# Editing an antibody against ribosomal protein bS6

The antibody Fv studied here covers a mostly helical surface of small ribosomal subunit protein bS6, where charged side chains surround a tyrosine and a valine. All structures and binding outcomes below are predictions from a modeled interface, not measurements.

Target sequence: MTVKSYDIVIVLDPRLTENNLKDLITKSKKVISSMGGEILTEDNWGLKKLAHPIKNNRDGFYYFIKSRLDVEKIDEIKYNIRVMEGILRISIIKSNVEVVK

Starting design: VH: DVQLQESGPSLVKPSQTLSLTCSVTGDSITSGNWSWIRKFPGNRLEYMGYVNPSGSTVYNPSLKSRISITRDTSKNQYYLDLNSVTTEDTATYYCANLQRNYWGQGTLVTVSA VL: DIVLTQSPATLSVTPGNSVSLSCRASQSVERMLHWYQQKSHESPRLLIKYARTLESGIPSRFSGSGSGTDFTLSINSVETEDFGMYFCQQRESDPPTFGGGTKLEIK

This is the structural model for those sequences.
Amino acid sequence: MTVKSYDIVIVLDPRLTENNLKDLITKSKKVISSMGGEILTEDNWGLKKLAHPIKNNRDGFYYFIKSRLDVEKIDEIKYNIRVMEGILRISIIKSNVEVVK
Amino acid sequence: DVQLQESGPSLVKPSQTLSLTCSVTGDSITSGNWSWIRKFPGNRLEYMGYVNPSGSTVYNPSLKSRISITRDTSKNQYYLDLNSVTTEDTATYYCANLQRNYWGQGTLVTVSA
Amino acid sequence: DIVLTQSPATLSVTPGNSVSLSCRASQSVERMLHWYQQKSHESPRLLIKYARTLESGIPSRFSGSGSGTDFTLSINSVETEDFGMYFCQQRESDPPTFGGGTKLEIK
Repeated sequence: MTVKSYDIVIVLDPRLTENNLKDLITKSKKVISSMGGEILTEDNWGLKKLAHPIKNNRDGFYYFIKSRLDVEKIDEIKYNIRVMEGILRISIIKSNVEVVK
Repeated sequence: DVQLQESGPSLVKPSQTLSLTCSVTGDSITSGNWSWIRKFPGNRLEYMGYVNPSGSTVYNPSLKSRISITRDTSKNQYYLDLNSVTTEDTATYYCANLQRNYWGQGTLVTVSA
Repeated sequence: DIVLTQSPATLSVTPGNSVSLSCRASQSVERMLHWYQQKSHESPRLLIKYARTLESGIPSRFSGSGSGTDFTLSINSVETEDFGMYFCQQRESDPPTFGGGTKLEIK
């Protein structure tokens, strides 16, 4: 089992209510922890313009998580978060890499 | 101990609506995405669509509004309706949850005059 | 739609020998590529998830490799229970799509 530190950027649908956004972030963190991830830091980056529209949204709500992850679970974590309704994008990159696209 | 079971008619006439039920036990259909997948004669598999936790659906564009996936959360069942079938819709139909690796046994539906 | 091309269509093998099955994607699917076995009258059985991760309960003689567009399923020392159909599936782009399959049969 190989565990390394990763930067996770989740882009959420800005049309969702504040409570729905909070719920999605909570569910995303639960996916991470249920697969052995250890959340180190997190930061609300807020609304940002998208370089290209996603599902007719020109903006996205950006949420940052730094977490230790089992390298063999990364693809499953990414998939299980990406398929949730309201998630526009998820990026998982080793912590020495840019977090926003 | 999660089980998915397809049910419905095994023979449907052309131009009719093919209607199937997936009964789920051991997990809630309000959690995750619940799919229909079919296998044609000749071993070609086709992903048809899914219903998500909010009850919204996503369909394979190739099925062009002929498809409807609905659910009844009180019975923990979800459904497939495929309108205006032809003999090319003859296939084994599976209900599935790809996130959790759940598959039903499959049910063969033959479309024949 | 992402097209997955599997080769060969049929592979004849004597039990005890090792084989490799190929899956090629029309565009990159990263590691969102899965391998299923399907025997007659059974549901698909997940063998390998995310290109390389062995599903729980699957014998270690199965392994997967690849990323992007070229993927391989390997079976070391084929056993008689391994005969049947093998399909790859991508989940990178909607809709998920399947390869046309490889039939593994006894020589």

H: and L: mark the antibody's heavy and light chains, and unprefixed residues belong to the target. Numbering is sequential along each chain.

## 1. H:N33L/L:P95I

H:Asn33 in CDR-H1 grazes Val83, while L:Pro95 in CDR-L3 has no lasting target contact. Predicted affinity after these edits stands far above that of the start, and both carry forward.

H:Leu33 packs against Val83. H:Gln99 trades its Val83 contact for a hydrogen bond to Asn80, and H:Asn52 loses its bond to Glu85. L:Ile95 makes no steady contact, but either edit could be responsible.

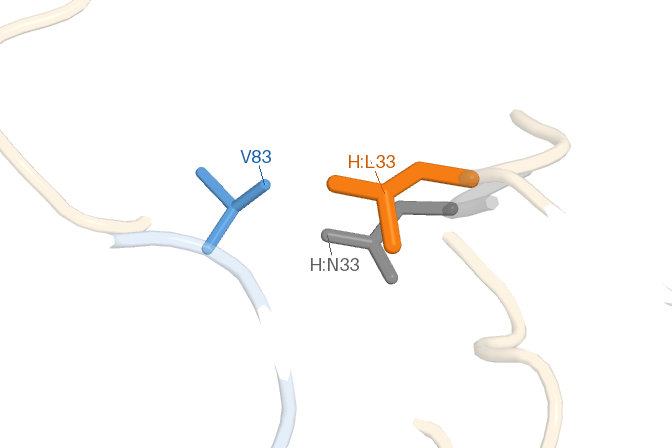
H:N33L beside Val83, with the old side chain gray, the new one orange and the target blue. Each close-up shows one of several predicted models, with close polar atoms joined by dashes; a bond that most other predictions lack is treated as absent in the text.

## 2. H:S56Y/L:R91S

H:Ser56 in CDR-H2 brushes Glu85; L:Arg91 in CDR-L3 lies against Tyr79 and makes a backbone hydrogen bond with Arg82. What this pair does is sharply reduce predicted binding.

No reliable pose emerges. Serine may be too short to cover Tyr79, or tyrosine may crowd CDR-H2.

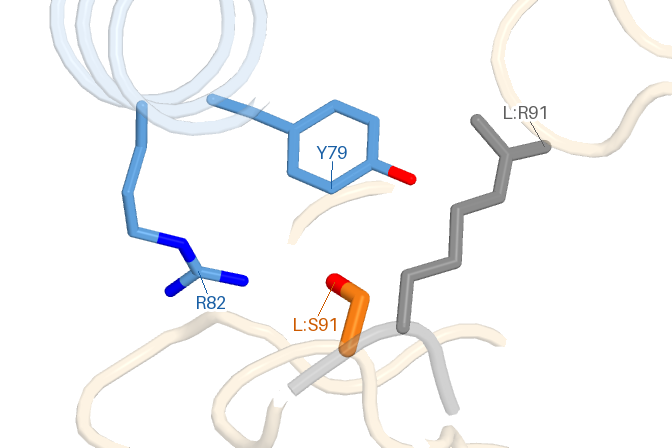
L:R91S with Tyr79 and Arg82.

## 3. H:S54T/L:R52K

H:Ser54 in CDR-H2 hydrogen-bonds to Glu85, and L:Arg52 in CDR-L2 has no consistent target partner. This candidate is predicted to bind far more loosely than the best design so far.

Its placement is uncertain, so contacts cannot explain why such conservative edits cost so much.

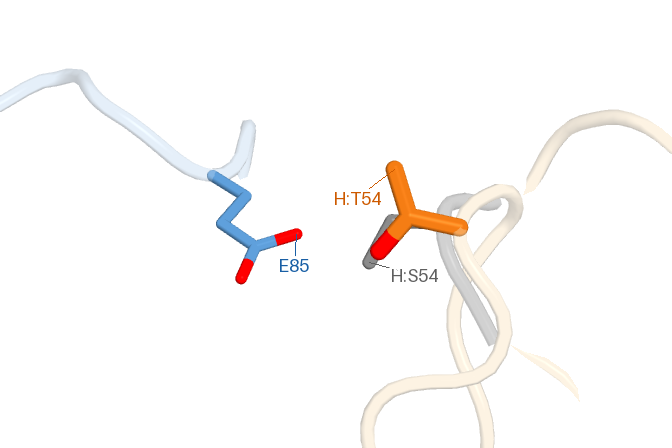
H:S54T near Glu85, overlaid on the earlier pose.

## 4. H:N52F/L:M32L

H:Asn52 in CDR-H2 now only skims Glu85, as L:Met32 in CDR-L1 does Asp75, Tyr79 and Arg82. The computed call: far worse.

The model finds no convincing pose, and neither edit can be singled out.

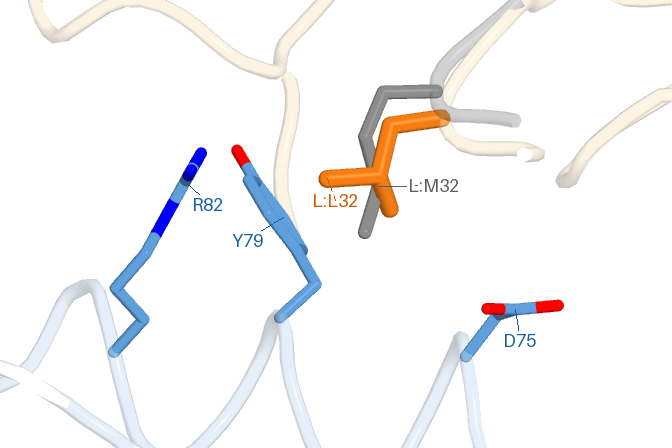
L:M32L with Asp75, Tyr79 and Arg82.

## 5. L:E30I

L:Glu30 in CDR-L1 forms a salt bridge with Lys78. Predicted affinity after L:E30I falls far below that of the best design so far.

The pose is unresolved, but isoleucine cannot pair with lysine's charge, which suggests that the bridge helps anchor this loop.

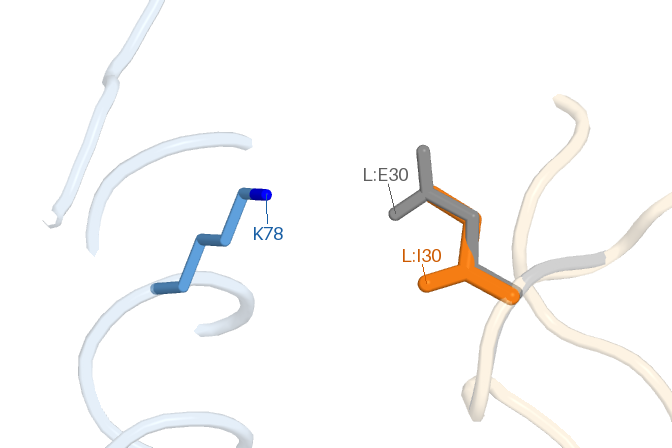
L:E30I near Lys78, overlaid on the earlier pose.

## 6. H:S56H/H:Q99P

H:Ser56 lightly contacts Glu85, while H:Gln99 in CDR-H3 rests on Tyr79 and hydrogen-bonds to Asn80. These edits greatly reduce modeled binding.

There is no dependable structure to inspect. Proline lacks glutamine's amide and restricts the backbone, though the histidine may also contribute.

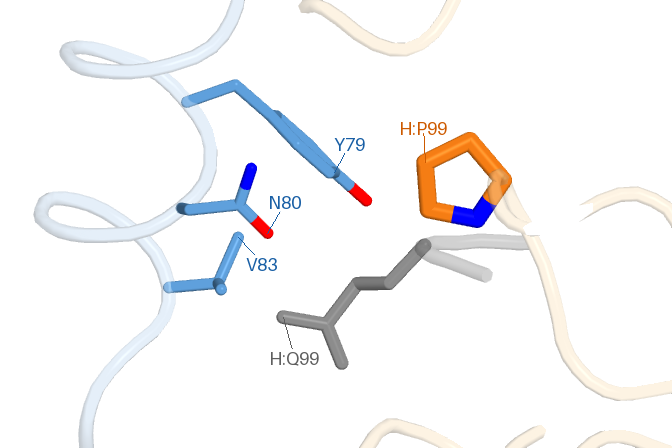
H:Q99P with Tyr79, Asn80 and Val83, overlaid on the earlier pose.

## 7. H:Q99H/L:T53N

H:Gln99, the partner of Tyr79 and Asn80, changes alongside L:Thr53 in CDR-L2, which grazes Glu72. This candidate is expected to hold the target far more loosely.

Its geometry is uncertain; histidine's rigid ring may be unable to reach Asn80 as glutamine does.

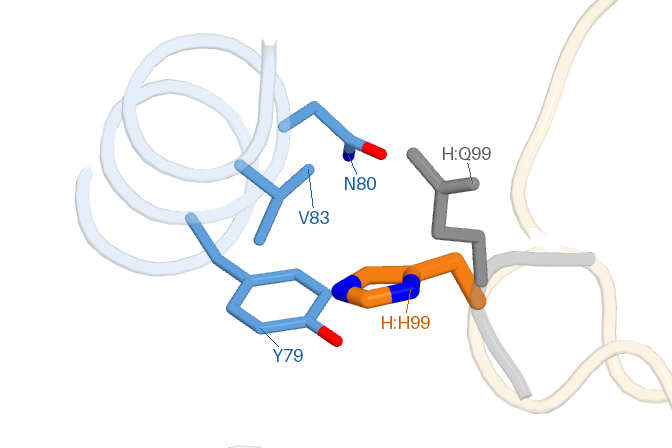
H:Q99H with Tyr79, Asn80 and Val83, overlaid on the earlier pose.

## 8. H:S56G

This edit removes the side chain of H:Ser56, which brushes Glu85. The predicted verdict: far worse.

No clear pose results, and so faint a contact hardly explains the loss. Glycine may make CDR-H2 too flexible.

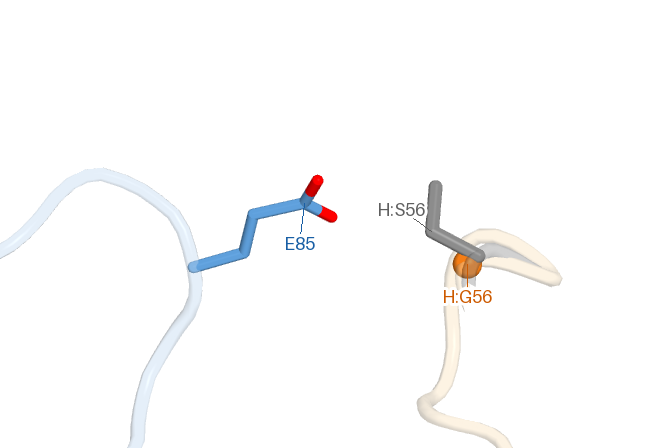
H:S56G near Glu85, overlaid on the earlier pose.

## 9. H:N52Y

H:Asn52, in marginal contact with Glu85, becomes tyrosine. Predicted affinity stands above that of the best design so far, and the edit is kept.

H:Tyr52 packs against Glu85 and hydrogen-bonds to the Val83 backbone. Its ring probably fills space that asparagine leaves open while still offering a polar tip.

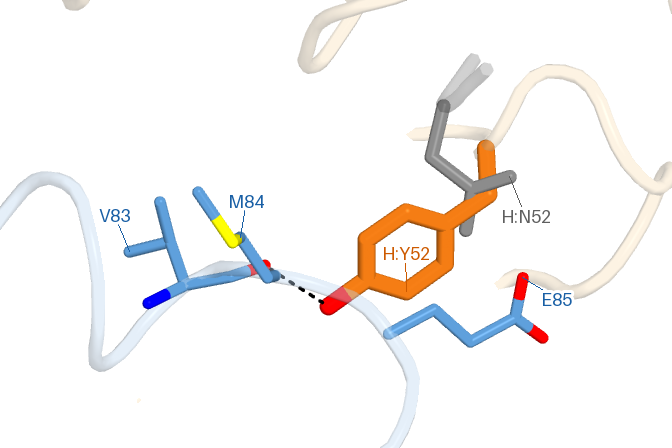
H:N52Y with Val83, Met84 and Glu85.

## 10. L:R31T/L:M32W

Both CDR-L1 residues lie against Asp75, and L:Arg31 also forms a salt bridge with it. The effect is a steep drop in predicted binding.

L:Thr31 scarcely reaches Asp75, while L:Trp32 settles on Lys78 and Tyr79. The L:Glu30 bridge to Lys78 and the H:Tyr52 bond to Val83 also disappear. The added packing apparently cannot repay two lost charge pairs.

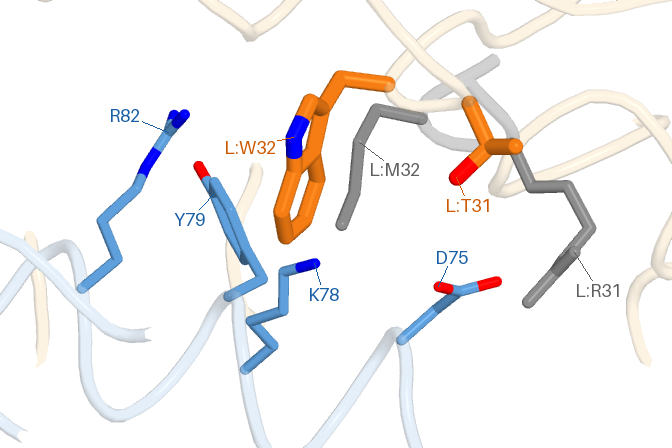
L:R31T/L:M32W with Asp75, Lys78, Tyr79 and Arg82.

## 11. H:L33V/H:Y52H

H:Leu33 leans on Val83; H:Tyr52 bonds to that residue's backbone and covers Glu85. The edited antibody is predicted to bind more loosely.

Both packing contacts survive, but the hydrogen bond goes, perhaps because histidine has a shorter reach.

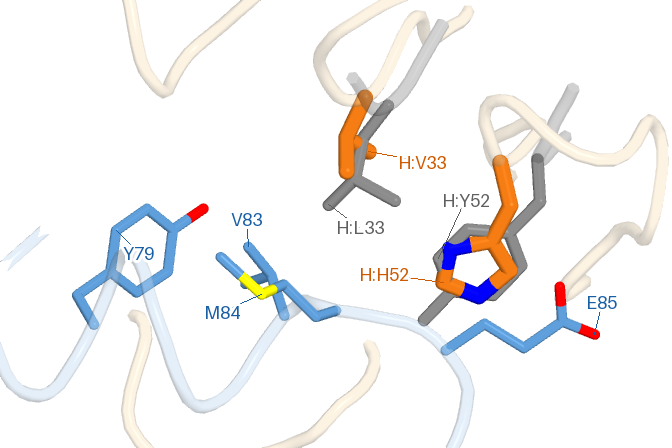
H:L33V/H:Y52H with Tyr79, Val83, Met84 and Glu85.

## 12. L:M32E

L:Met32, which sits against Asp75, becomes acidic. The computed call: worse.

L:Glu32 forms a salt bridge with Arg82, but L:Glu92 in CDR-L3 loses its own. The edit seems merely to swap partners while placing negative charge near Asp75.

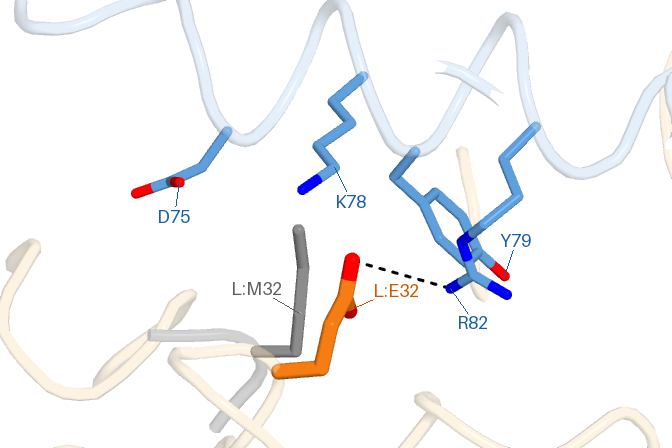
L:M32E with Asp75, Lys78, Tyr79 and Arg82.

## 13. L:Y50H

L:Tyr50 in CDR-L2 spans Asp75, Glu76 and Tyr79. Modeled affinity after L:Y50H lies far below that of the best design so far.

Histidine keeps both acidic neighbors but loses Tyr79, suggesting that contact between the two tyrosines matters.

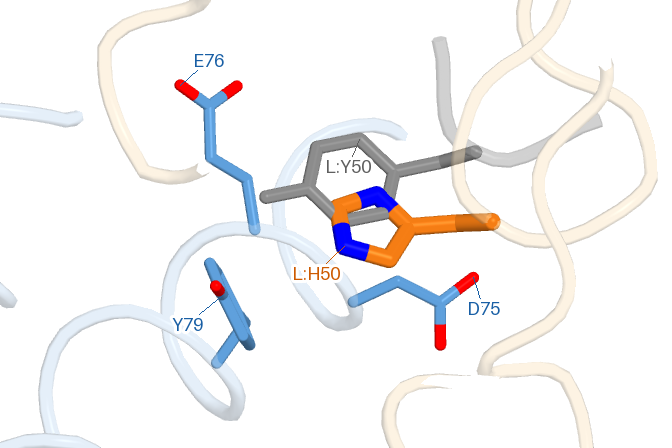
L:Y50H with Asp75, Glu76 and Tyr79.

## 14. H:Y52W/H:S56W

H:Tyr52 engages Val83 and Glu85, and H:Ser56 now hydrogen-bonds to Glu85. What two tryptophans do here is greatly weaken predicted binding.

H:Trp52 covers Val83, Met84 and Glu85, and H:Trp56 reaches Lys55. However, L:Arg31 and L:Glu92 lose their salt bridges, and L:Glu30 approaches the like-charged Asp75. The bulk probably shifts the antibody at the light chain's expense.

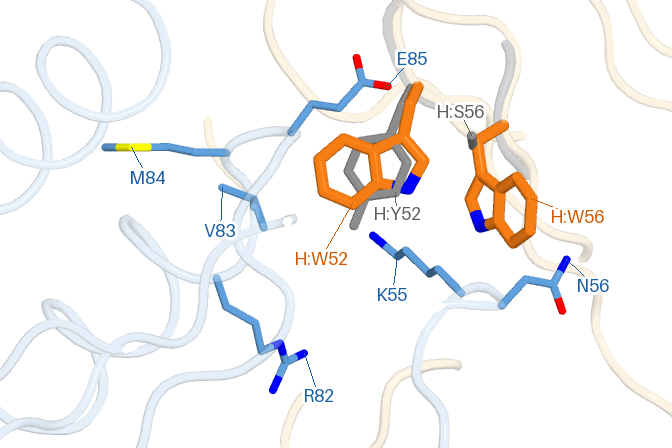
H:Y52W/H:S56W with Lys55, Val83, Met84 and Glu85, the old binder overlaid on the new pose.

## 15. H:Y52F/L:R91Y

H:Tyr52 bonds to the Val83 backbone, while L:Arg91 contacts Tyr79 and Arg82. This candidate is predicted to bind much more loosely.

H:Phe52 still covers Glu85 but lacks the hydrogen bond. L:Tyr91 preserves arginine's contacts, and L:Asp94 gains a salt bridge to Lys55. The missing hydroxyl or positive charge may matter, but the contacts do not explain so large a loss.

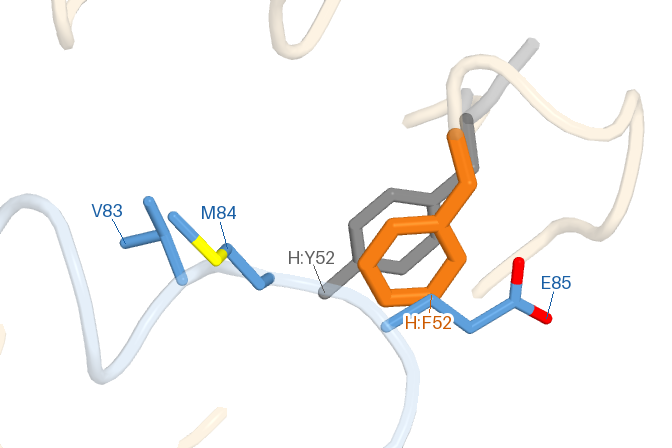
H:Y52F with Val83, Met84 and Glu85.

## 16. H:L33N/L:T53K

H:Leu33, packed against Val83, reverts to asparagine, and L:Thr53, grazing Glu72, becomes lysine. The predicted verdict: better, so both edits carry forward.

H:Asn33 now hydrogen-bonds to the Val83 backbone in place of H:Tyr52, and L:Lys53 bonds to the Glu72 backbone. Lysine plausibly suits this acidic end of the helix, although the two contributions cannot be separated.

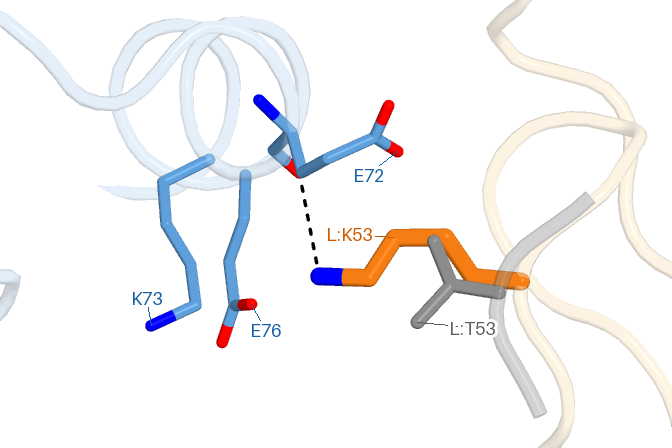
L:T53K with Glu72, Lys73 and Glu76.

## 17. L:Y50S

L:Tyr50, still across Asp75, Glu76 and Tyr79, becomes serine. Predicted affinity stands below that of the best design so far.

Only the Asp75 contact remains. Like histidine, serine appears too small to reach Tyr79.

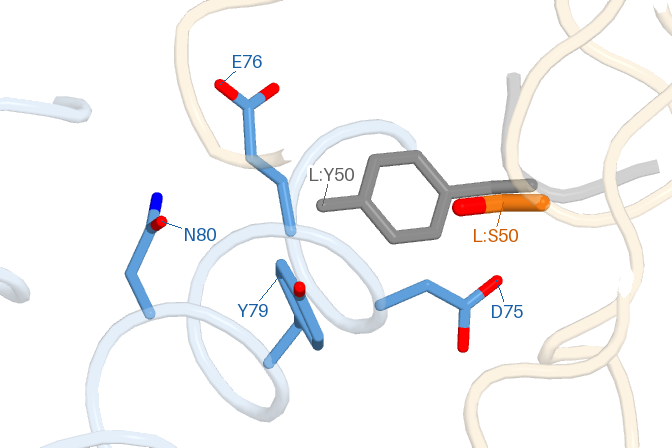
L:Y50S with Asp75, Glu76, Tyr79 and Asn80.

## 18. H:Y52Q/L:K53Q

H:Tyr52 rests on Glu85, and L:Lys53 bonds to the Glu72 backbone. Replacing both with glutamine reduces predicted binding.

Both contacts persist, leaving the result unexplained, though the lost aromatic surface or positive charge could matter.

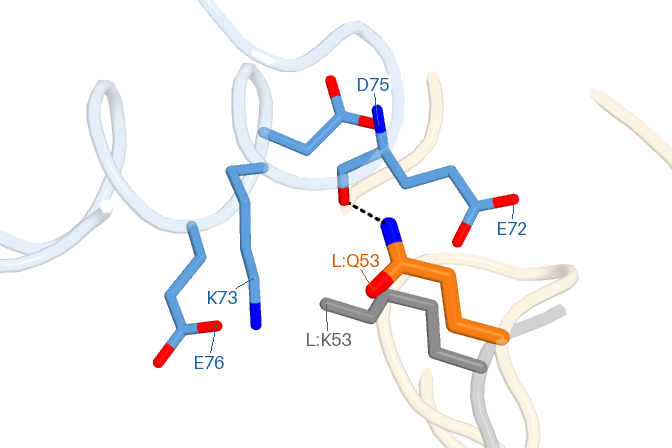
L:K53Q with Glu72, Lys73, Asp75 and Glu76.

## What bS6 wants from a binder

Candidate 16 is the overall best, with predicted binding far better than the start. Its net edits are H:N52Y/L:T53K/L:P95I.

Final design: VH: DVQLQESGPSLVKPSQTLSLTCSVTGDSITSGNWSWIRKFPGNRLEYMGYVYPSGSTVYNPSLKSRISITRDTSKNQYYLDLNSVTTEDTATYYCANLQRNYWGQGTLVTVSA VL: DIVLTQSPATLSVTPGNSVSLSCRASQSVERMLHWYQQKSHESPRLLIKYARKLESGIPSRFSGSGSGTDFTLSINSVETEDFGMYFCQQRESDIPTFGGGTKLEIK

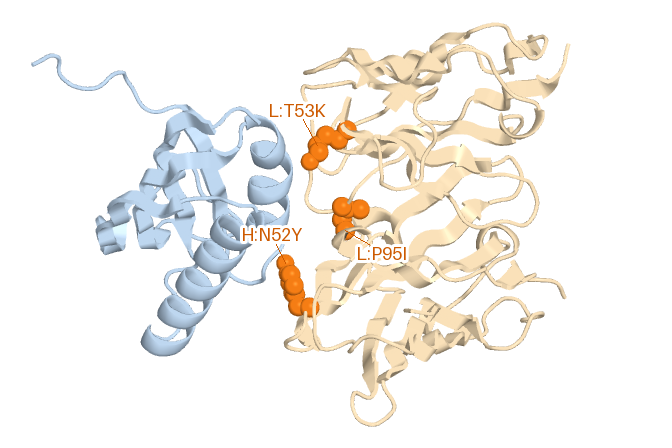
The final complex, with the target pale blue, the binder pale orange and side chains that differ from the start as orange spheres.

Along the helix, the predictions favor complementary charges: L:Glu30 for Lys78, L:Arg31 for Asp75, and possibly L:Lys53 near Glu72. They also favor enclosing Tyr79 with the ring of L:Tyr50 and the long side chains of L:Arg91 and H:Gln99, the last also bonding to Asn80. Flexible, neutral L:Met32 fits beside Asp75 and Lys78.

Around Val83 and Glu85, the favored arrangement is one aromatic, H:Tyr52, among the small hydrogen-bonding residues H:Asn33, H:Ser54 and H:Ser56. The contribution of L:Ile95, never tested alone, remains unknown.

The predictions argue against removing the CDR-L1 salt bridges, adding an acid beside Asp75, shrinking L:Tyr50, or replacing H:Ser56 with glycine or a bulky ring. Even a candidate that gains contacts can fare worse when it disturbs charge pairs elsewhere.